The target is a DUF2663 family protein from Priestia.

Target sequence: MMENKVIDFESDETLQYILASVIKRKETVNKLKAKEKKWKILFLASVTTVISYFFFISQSGFFTTFSEFFSFLLGNMGHLMFLLLTVSLYFYTVQLQKKGEKAEKTFQDLRCEIIKRSKELWATPETWEHRKETFRWMQSTYGINLYHENK

Starting binder, the first template: SEELKKDFEKDKEFNSKIVGVHVIVSILAILAAAYDAYKNAPSIEEANKITAKTAIIQILYILLIIYLAYESDKDQLEELKEEQ

Folding the sequences together gives this model.
Amino acid sequence: MMENKVIDFESDETLQYILASVIKRKETVNKLKAKEKKWKILFLASVTTVISYFFFISQSGFFTTFSEFFSFLLGNMGHLMFLLLTVSLYFYTVQLQKKGEKAEKTFQDLRCEIIKRSKELWATPETWEHRKETFRWMQSTYGINLYHENK
Amino acid sequence: SEELKKDFEKDKEFNSKIVGVHVIVSILAILAAAYDAYKNAPSIEEANKITAKTAIIQILYILLIIYLAYESDKDQLEELKEEQ
């Protein structure tokens, strides 16, 4: 969906496009962080289940040697399937973390470029005077800091 | 958009490898259950029933794994379609 408030707030078509682009990149970052959190919870739940199961079995004295433990683990395909699921959830979580890191870098690159090229983007005295209101609006509405590169 | 397409293809290949490993393990689980069933069941009809039950359970498990792989890629696929 178009960022209607960006269109209404800035009249310059180039500024509108660039600001809409950085807003979209921020939204992508937020979406990936939320998805990563969901998958991380799934992974932690699976790990907790595995640990609790083996803790319970250890308390009952079911096996006394490494050989018996290994045979118990491999003797039930359910154990192997669930462990494989847990490993797969880990790899999906890592995949999402990497996607999120890339999306964050892409967002920060555009954000920093807007800051560095602000005089080119707000080239007229009229747009230049208005820019601080745009920066404040972007910060308050979308959490995007256009004042400083490091925050 | 070229980078987005490359990232999607890389993620799809990764997810396909994960699904493939689960399929292989599922096939081994069915074979192991069949071997045990035909060795120990009181009749061939009962062994067939046990093997079919195991196969159904493994198919349902594989569908779950495919669903998880789809959910992993869903948003990226939608974004790629919108750019085209």

No binding was measured here: the structures, the contacts and the effects of each substitution all come from a structure prediction model.

The first candidate carried Asp11Trp, Phe14Ile and Ser72Glu, and it was predicted to bind far worse than the template. In the template, Asp11 on the binder's first helix formed a salt bridge with target Lys99 and a hydrogen bond to Gln95, while Phe14 lay against Phe91 and Gln95. Ser72, on the second helix, touched Tyr92, hydrogen-bonded to Gln95, and used its backbone to hydrogen-bond to Lys35 and Lys99. The model could not place the candidate reliably, so its new contacts cannot be read. One possible factor is that Ile14 lacked the aromatic ring that had faced Phe91. The template was unchanged.

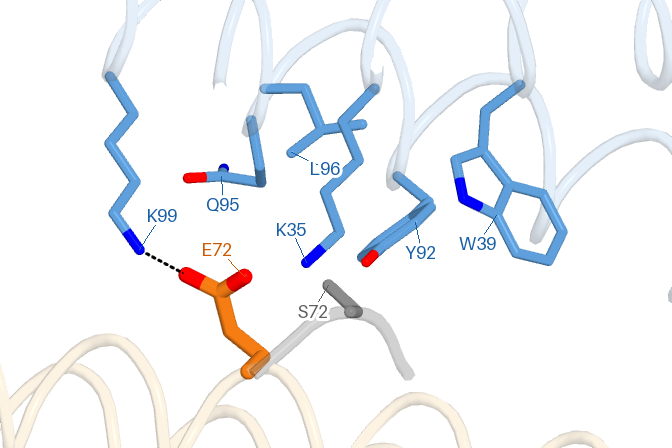
Ser72Glu, with the old side chain in gray, the new one in orange and target residues, including Lys35, Tyr92, Gln95 and Lys99, in blue. The close-ups each come from a single predicted structure, whose polar contacts are dashed; a bond that most other predictions lack is treated as absent in the text.

Next came Asp11Arg with Lys74Gly, a pair predicted to be severely damaging. Asp11 again started from its salt bridge with Lys99 and its hydrogen bond to Gln95; Lys74, on helix 2, made only slight contact with Lys35. No dependable pose emerged. Arginine would have put a positive charge where a negative one had met Lys99, and this repulsion probably contributed, though glycine's effect was not tested separately. The template stayed as it was.

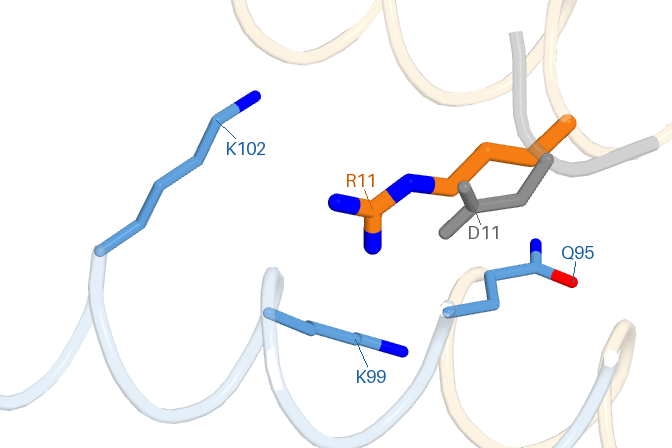
Asp11Arg beside target residues Gln95, Lys99 and Lys102.

The following candidate combined Leu28His on helix 1 with Gln76Leu on helix 2, and was expected to be a stronger binder than the template. Leu28 had made no lasting contact with the target, whereas His28 rested against Met77. At position 76 the change cost a hydrogen bond to Lys99, and Leu76 found no steady partner. Nearby, Ile18 gained contact with Ser88. The new histidine contact may have outweighed the lost hydrogen bond, but the two substitutions were not separated. Both were carried into the new template.

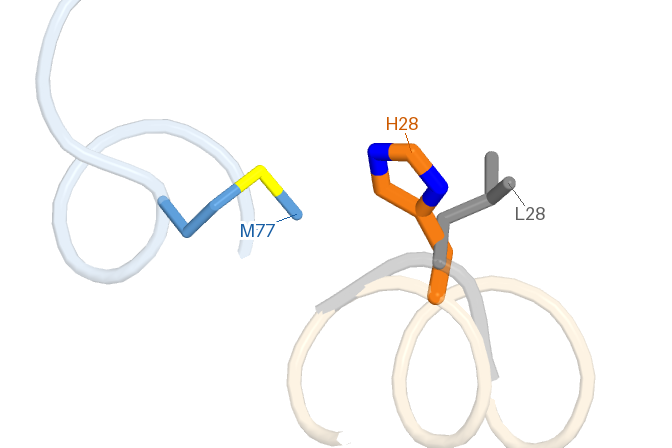
Leu28His beside target residue Met77.

Asn15Met, Asp73Asn and Asp75Glu were then tried together, and the model expected a much weaker binder. In the template, Asn15 on helix 1 contacted and hydrogen-bonded to Tyr92. On helix 2, Asp73 lay at the edge of Lys35's reach, while Asp75 touched Lys31 and formed a salt bridge with Lys35. The candidate's placement was too uncertain to show what replaced these contacts. Methionine cannot form the side-chain hydrogen bond that asparagine can, which may be part of the reason. The substitutions were dropped.

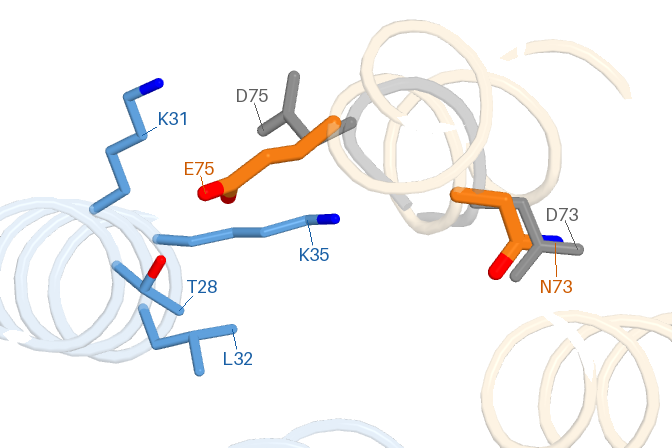
Asp75Glu and Asp73Asn near target residues Thr28, Lys31, Leu32 and Lys35.

With Ser26Ala and Ala69Arg, the candidate was predicted to bind far worse. Both template residues sat at the margin of the interface: Ser26 on helix 1 only grazed Met81, and Ala69 on helix 2 only grazed Tyr92. Again the model offered no trustworthy pose. Arginine is much larger than alanine and charged, so crowding near Tyr92 is a plausible cause, but it remains a guess. The template did not change.

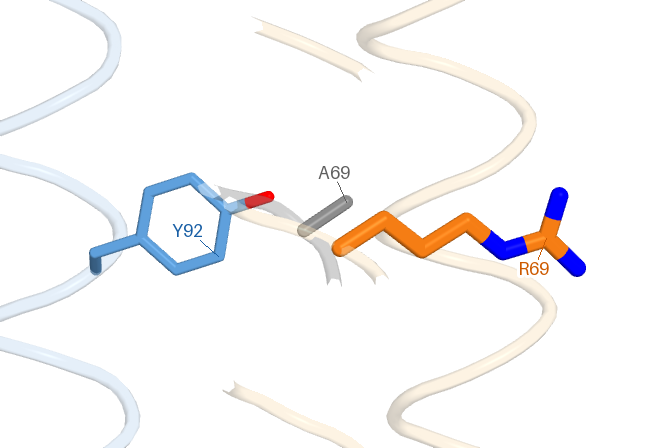
Ala69Arg beside target residue Tyr92, with the variant laid onto the template's pose.

Asp7Arg and Ile65Val made up the next candidate, which was predicted to be strongly damaging. Asp7, near the start of helix 1, had formed a salt bridge with Lys102; Ile65, on helix 2, had come only marginally close to Leu85. The resulting pose was not reliable enough to interpret. Reversing the charge at position 7 would set arginine against a lysine, the likelier source of trouble than the small trim at 65. Neither substitution was kept.

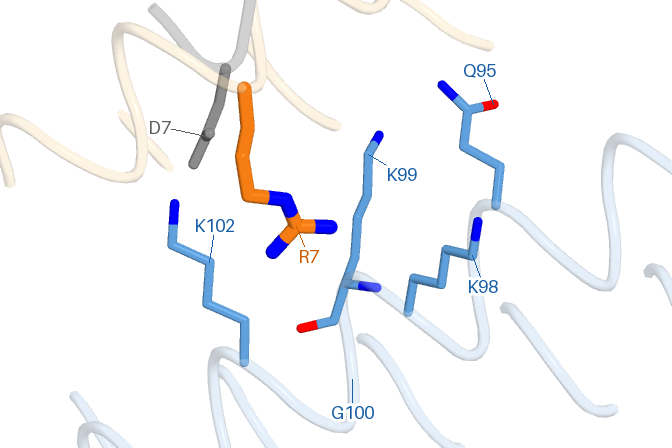
Asp7Arg near target residues Gln95, Lys98, Lys99 and Lys102, with the variant laid onto the template's pose.

In the next candidate, His22Gln and Val25Pro both fell on helix 1, and together they were expected to give a far weaker binder. His22 had lain against Leu84, and Val25 against Met81 and Leu84. The model lost confidence in where the binder sat. Proline within a helix disrupts its regular hydrogen bonding, so Val25Pro may well have disturbed the helix that carries these contacts. The template was retained.

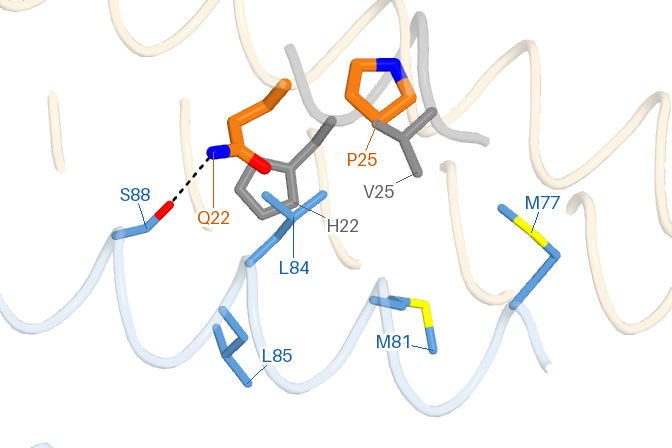
His22Gln and Val25Pro near target residues Met77, Met81, Leu84, Leu85 and Ser88.

Asp7Phe was paired with Val25Met, and the model predicted much worse binding than the template's. This time the pose was readable. Phe7 lay over Lys98 and Lys99 but gave up the salt bridge with Lys102, while Met25 kept valine's contacts with Met81 and Leu84. Elsewhere, Glu71 gained a salt bridge with Lys35, but Phe14 and Asn15 lost contacts with Tyr92, and Ile18 lost Ser88. The missing negative charge at position 7 is a reasonable suspect, since position 25 kept its neighbors. Both changes were set aside.

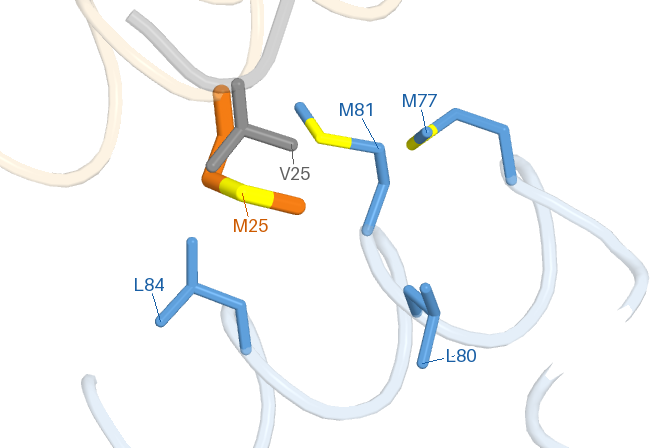
Val25Met near target residues Met77, Leu80, Met81 and Leu84.

A candidate with His28Leu, Thr51Val and Asp73Leu was predicted to be tolerated, binding about as well as the template. Leu28 lost the histidine's contact with Met77, and Ile18 no longer reached Ser88. Thr51 had no steady target contact before or after its change, and Leu73 gave up only a marginal approach to Lys35. The contact between His28 and Met77 may therefore be worth little, unless another substitution compensated for its loss. Without a gain, the template kept His28, Thr51 and Asp73.

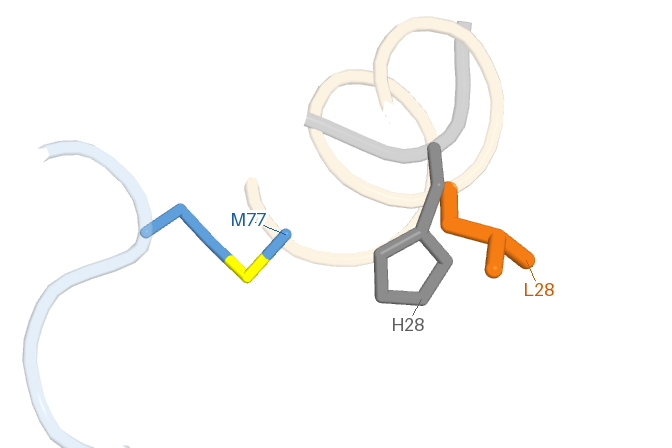
His28Leu beside target residue Met77.

Phe14Met and Ile18Leu, both on helix 1, were predicted to be very damaging. Phe14 had covered Phe91, Tyr92 and Gln95; Met14 had only slight contact with Gln95. Leu18 moved from Ser88 to Phe91. Ser72 gained hydrogen bonds to Gln95 and, through its backbone, Lys99, but Glu3 lost a salt bridge with Lys102 and Asp11 its hydrogen bond to Gln95. The loss of an aromatic ring among aromatic neighbors is a likely contributor. The template was left intact.

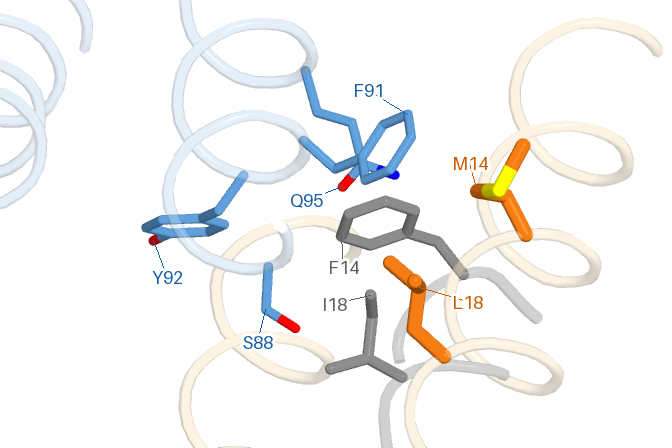
Phe14Met and Ile18Leu near target residues Ser88, Phe91, Tyr92 and Gln95.

Two helix 2 positions changed next, Ser72Ile and Leu76Gln, and the pair was predicted to be advantageous. Ser72 had touched Trp39 and Tyr92; Ile72 kept both and added Leu96, although the backbone hydrogen bond to Lys35 was lost. Gln76, a return to the starting residue, hydrogen-bonded to Gln95 and lay along Lys99, where Leu76 had held nothing steadily. Phe14 lost its contacts with Tyr92 and Gln95, while Ile18 gained Phe91. A greasy side chain suits the Trp39, Tyr92 and Leu96 surface, which may explain part of the gain. Both substitutions entered the new template.

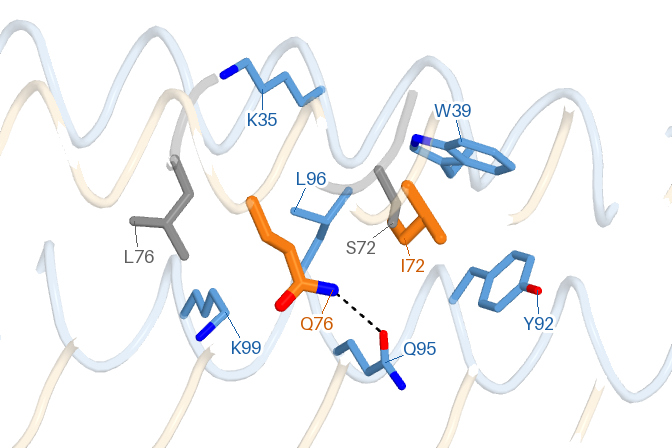
Ser72Ile and Leu76Gln near target residues Trp39, Tyr92, Gln95, Leu96 and Lys99.

Against this template, Ile18Glu, Tyr61Arg and Ile72Val were expected to make a much weaker binder. Ile18 had rested on Phe91. Tyr61, on helix 2, had touched Met81 and hydrogen-bonded to its backbone, and Ile72 had covered Trp39, Tyr92 and Leu96. The candidate's pose was too doubtful to compare. Placing a charged glutamate where isoleucine had met an aromatic ring is one probable fault; the share due to the milder Ile72Val is unknown. All three were discarded.

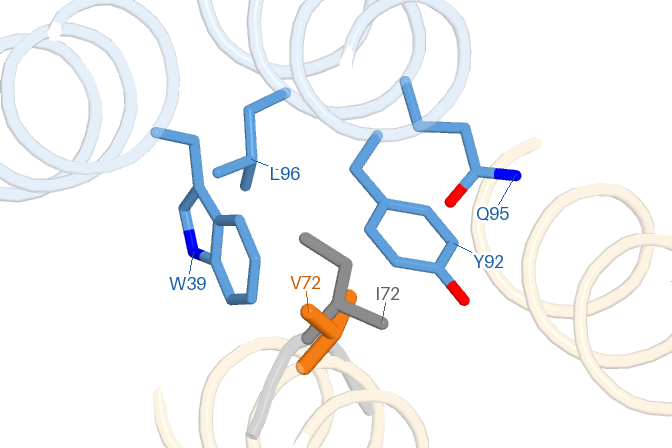
Ile72Val near target residues Trp39, Tyr92, Gln95 and Leu96, with the variant laid onto the template's pose.

The substitutions Val25Phe, Ile72Tyr and Asp75Glu were predicted to bind far worse as a set. Their own contacts hardly suggested it: Phe25 kept Met81 and added Leu84, Tyr72 kept Trp39, Tyr92 and Leu96, and Glu75 preserved every contact of Asp75, including a salt bridge with Lys38. The losses lay on helix 1, where Asp11 left Gln95, Ile18 left Phe91, and Asn15 exchanged a hydrogen bond to Gln95 for one to Tyr92. These shifts do not fully explain so large a drop. The template stood.

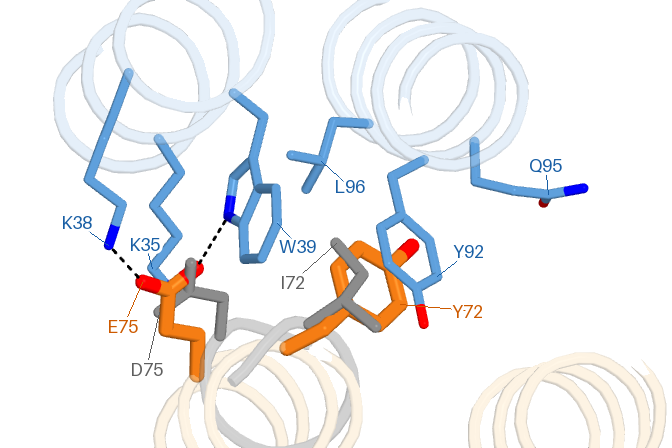
Ile72Tyr and Asp75Glu near target residues Lys35, Lys38, Trp39, Tyr92 and Leu96.

Asp11Thr with Glu71Ile was likewise predicted to be heavily damaging. Asp11 had touched Gln95 and paired with Lys99, but Thr11 kept only a trace of the Gln95 contact. Ile71, on helix 2, lost the contact that Glu71 had made with Trp39. New salt bridges joined Asp75 to Lys35 and Glu79 to Lys99, yet Tyr61 lost its hydrogen bond to the backbone of Met81. Threonine is uncharged and cannot replace aspartate's attraction to Lys99, a probable part of the cost. Neither substitution was carried forward.

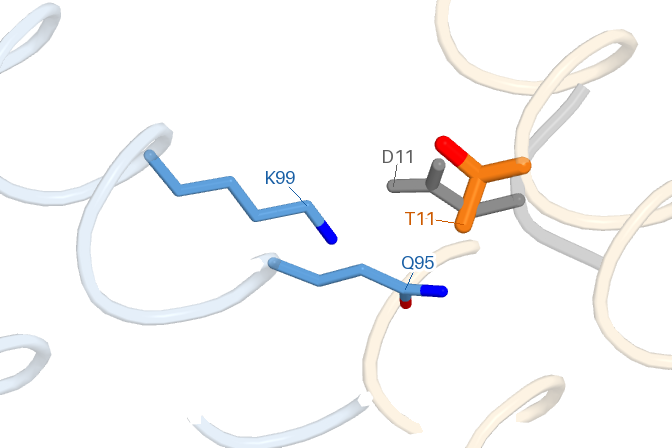
Asp11Thr beside target residues Gln95 and Lys99.

When Ser26Leu and Gln76Trp were introduced, the model expected a far weaker binder. Leu26 lost even the slight contact that Ser26 had made with Met81. Trp76 still lay against Lys99 but lost glutamine's hydrogen bond to Gln95. Asp11 gained a hydrogen bond to Gln95 and Phe14 regained contact there, while Asn15 lost its own hydrogen bond to the same residue. The contacts, with gains and losses so mixed, do not account for the size of the drop. The template kept Ser26 and Gln76.

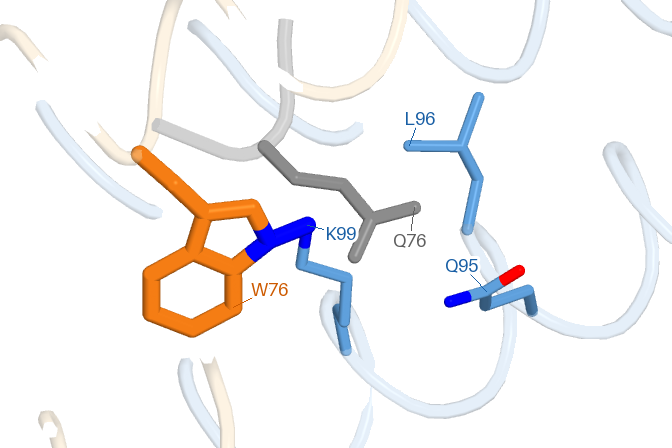
Gln76Trp near target residues Gln95, Leu96 and Lys99.

For Asp11Leu and Ala69Trp, the prediction was again much worse binding. Asp11 was paired with Lys99 and touching Gln95 in the template, and Ala69 had only a glancing contact with Tyr92. No pose could be relied on for the candidate. Leucine removes the charge that had answered Lys99, and the bulk of Trp69 could also have interfered; the two effects cannot be separated. The template was unaltered.

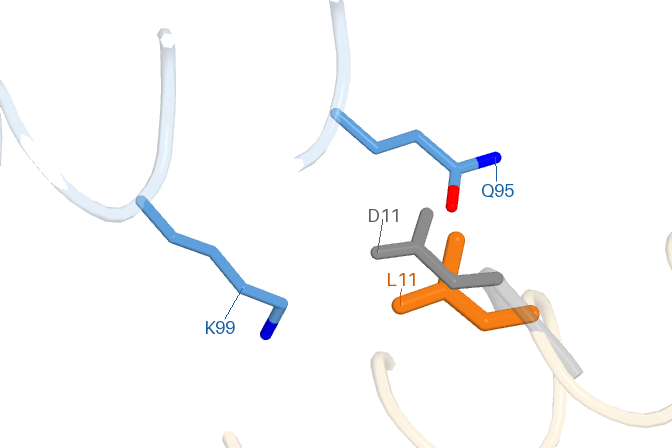
Asp11Leu beside target residues Gln95 and Lys99.

Tyr61His and Ile72Ala, both on helix 2, were predicted to be very damaging together. His61 still touched Met81 but lost tyrosine's hydrogen bond to that residue's backbone. Ala72 kept Tyr92 and gained a backbone hydrogen bond to Lys99, but no longer reached Trp39 or Leu96. Gln58 also lost Met81. Alanine's small side chain covers less greasy surface than isoleucine's, which plausibly weakened this region. The template retained Tyr61 and Ile72.

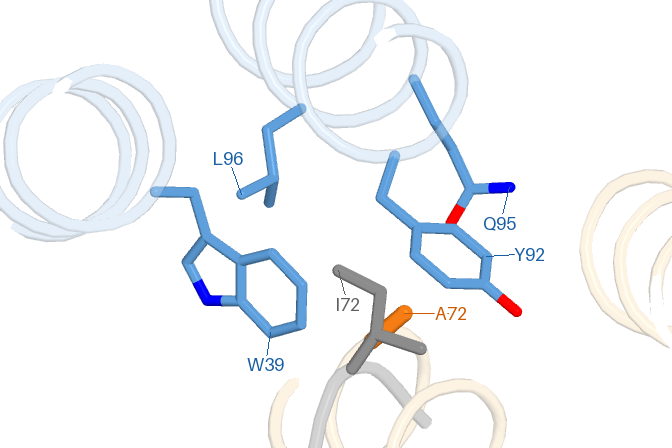
Ile72Ala near target residues Trp39, Tyr92, Gln95 and Leu96.

Asp7Asn, Ile72Leu and Glu79Leu were combined next, and this candidate was expected to bind far more weakly. Asn7 lost the salt bridge with Lys102. Leu72 kept Tyr92 and Leu96 and added Gln95, but lost Trp39. Leu79, near the end of helix 2, left Leu32 for Lys99 and Ala103. The whole binder shifted, and although Glu71, Asp75 and Glu78 gained salt bridges with target lysines, Asp11 lost its own with Lys99. Asparagine's lack of charge at position 7 may have contributed. None of the three was retained.

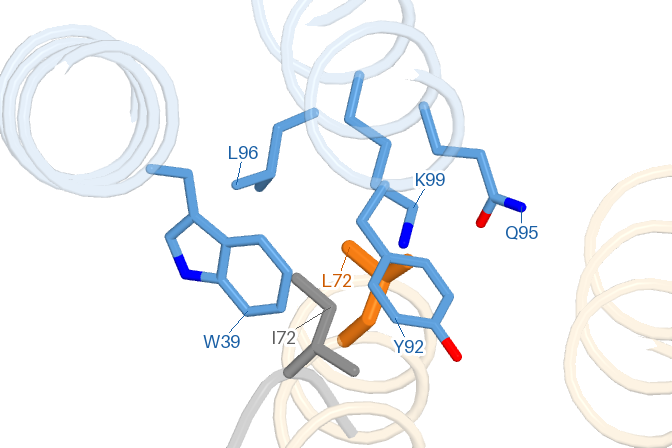
Ile72Leu near target residues Trp39, Tyr92, Gln95, Leu96 and Lys99.

Asp11Trp, Ile65Ala and Asp73Leu formed another candidate, predicted to bind better than the template. Trp11 gave up the salt bridge with Lys99 but spread across Gln95, Lys98 and Lys99. Ala65 made only slight contact with Tyr92 in place of Leu85, and Leu73 gained faint contacts with Gln95 and Lys99. Ile18 moved from Phe91 to Tyr92, and Tyr61 added Leu85. Tryptophan's broad aromatic surface can lie against the long side chains of lysines, a likely benefit, though the three substitutions were not tested apart. All three were carried forward.

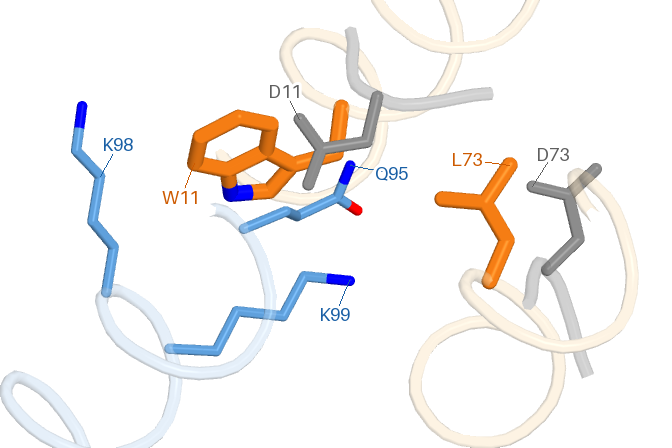
Asp11Trp and Asp73Leu near target residues Gln95, Lys98 and Lys99.

That candidate was the best overall, predicted to bind far better than the starting design. It differed from the start by Asp11Trp, Leu28His, Ile65Ala, Ser72Ile and Asp73Leu, with Gln76 back in its original state.

Final binder: SEELKKDFEKWKEFNSKIVGVHVIVSIHAILAAAYDAYKNAPSIEEANKITAKTAIIQILYILLAIYLAYEILKDQLEELKEEQ

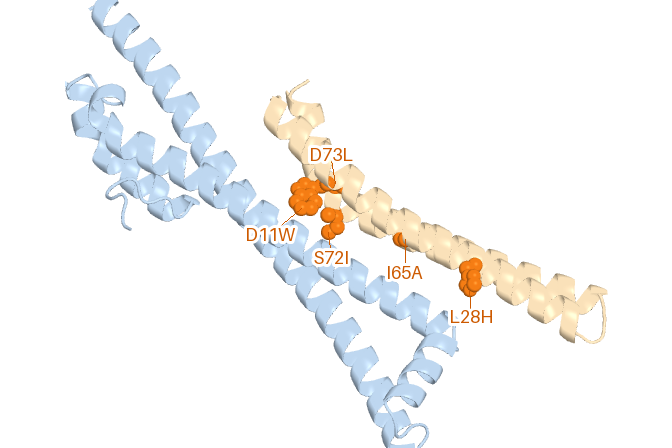
The whole final complex, with the target in pale blue, the binder in pale orange and the side chains that differ from the start as orange spheres.

Taken together, the predictions favor a binder that matches two kinds of surface on this target: a greasy, partly aromatic strip and a set of lysines around it.

Along helix 1, they favor keeping Phe14 against Phe91, Asn15 at Tyr92 and Gln95, and the medium-sized Ile18 and Val25 by the aromatic and greasy residues. Every replacement tried at these positions came in a losing combination, so the preference is consistent but not isolated. On helix 2, Tyr61 serves Met81 through both contact and a hydrogen bond. Position 72 favors isoleucine against Trp39, Tyr92 and Leu96; candidates with glutamate, valine, tyrosine, alanine or leucine there all fared far worse, each alongside other changes.

For the lysines, the predictions favor a negative charge at position 7 for Lys102 and at position 75 for Lys31 and Lys35. Position 11 is subtler. Aspartate worked through its charge, and tryptophan was part of the best design, yet tryptophan also appeared in a failed combination, so its value may depend on its surroundings. Arginine, threonine and leucine there all accompanied large losses. Gln76 suits the Gln95 and Lys99 area, while the benefit of His28 at Met77 remains uncertain.

What to avoid, on this evidence, is positive charge facing the lysines, proline within the helix, and large side chains at the tight edge position 69. Contact lists alone are also a poor guide: several candidates kept or gained contacts and were still predicted to bind much worse.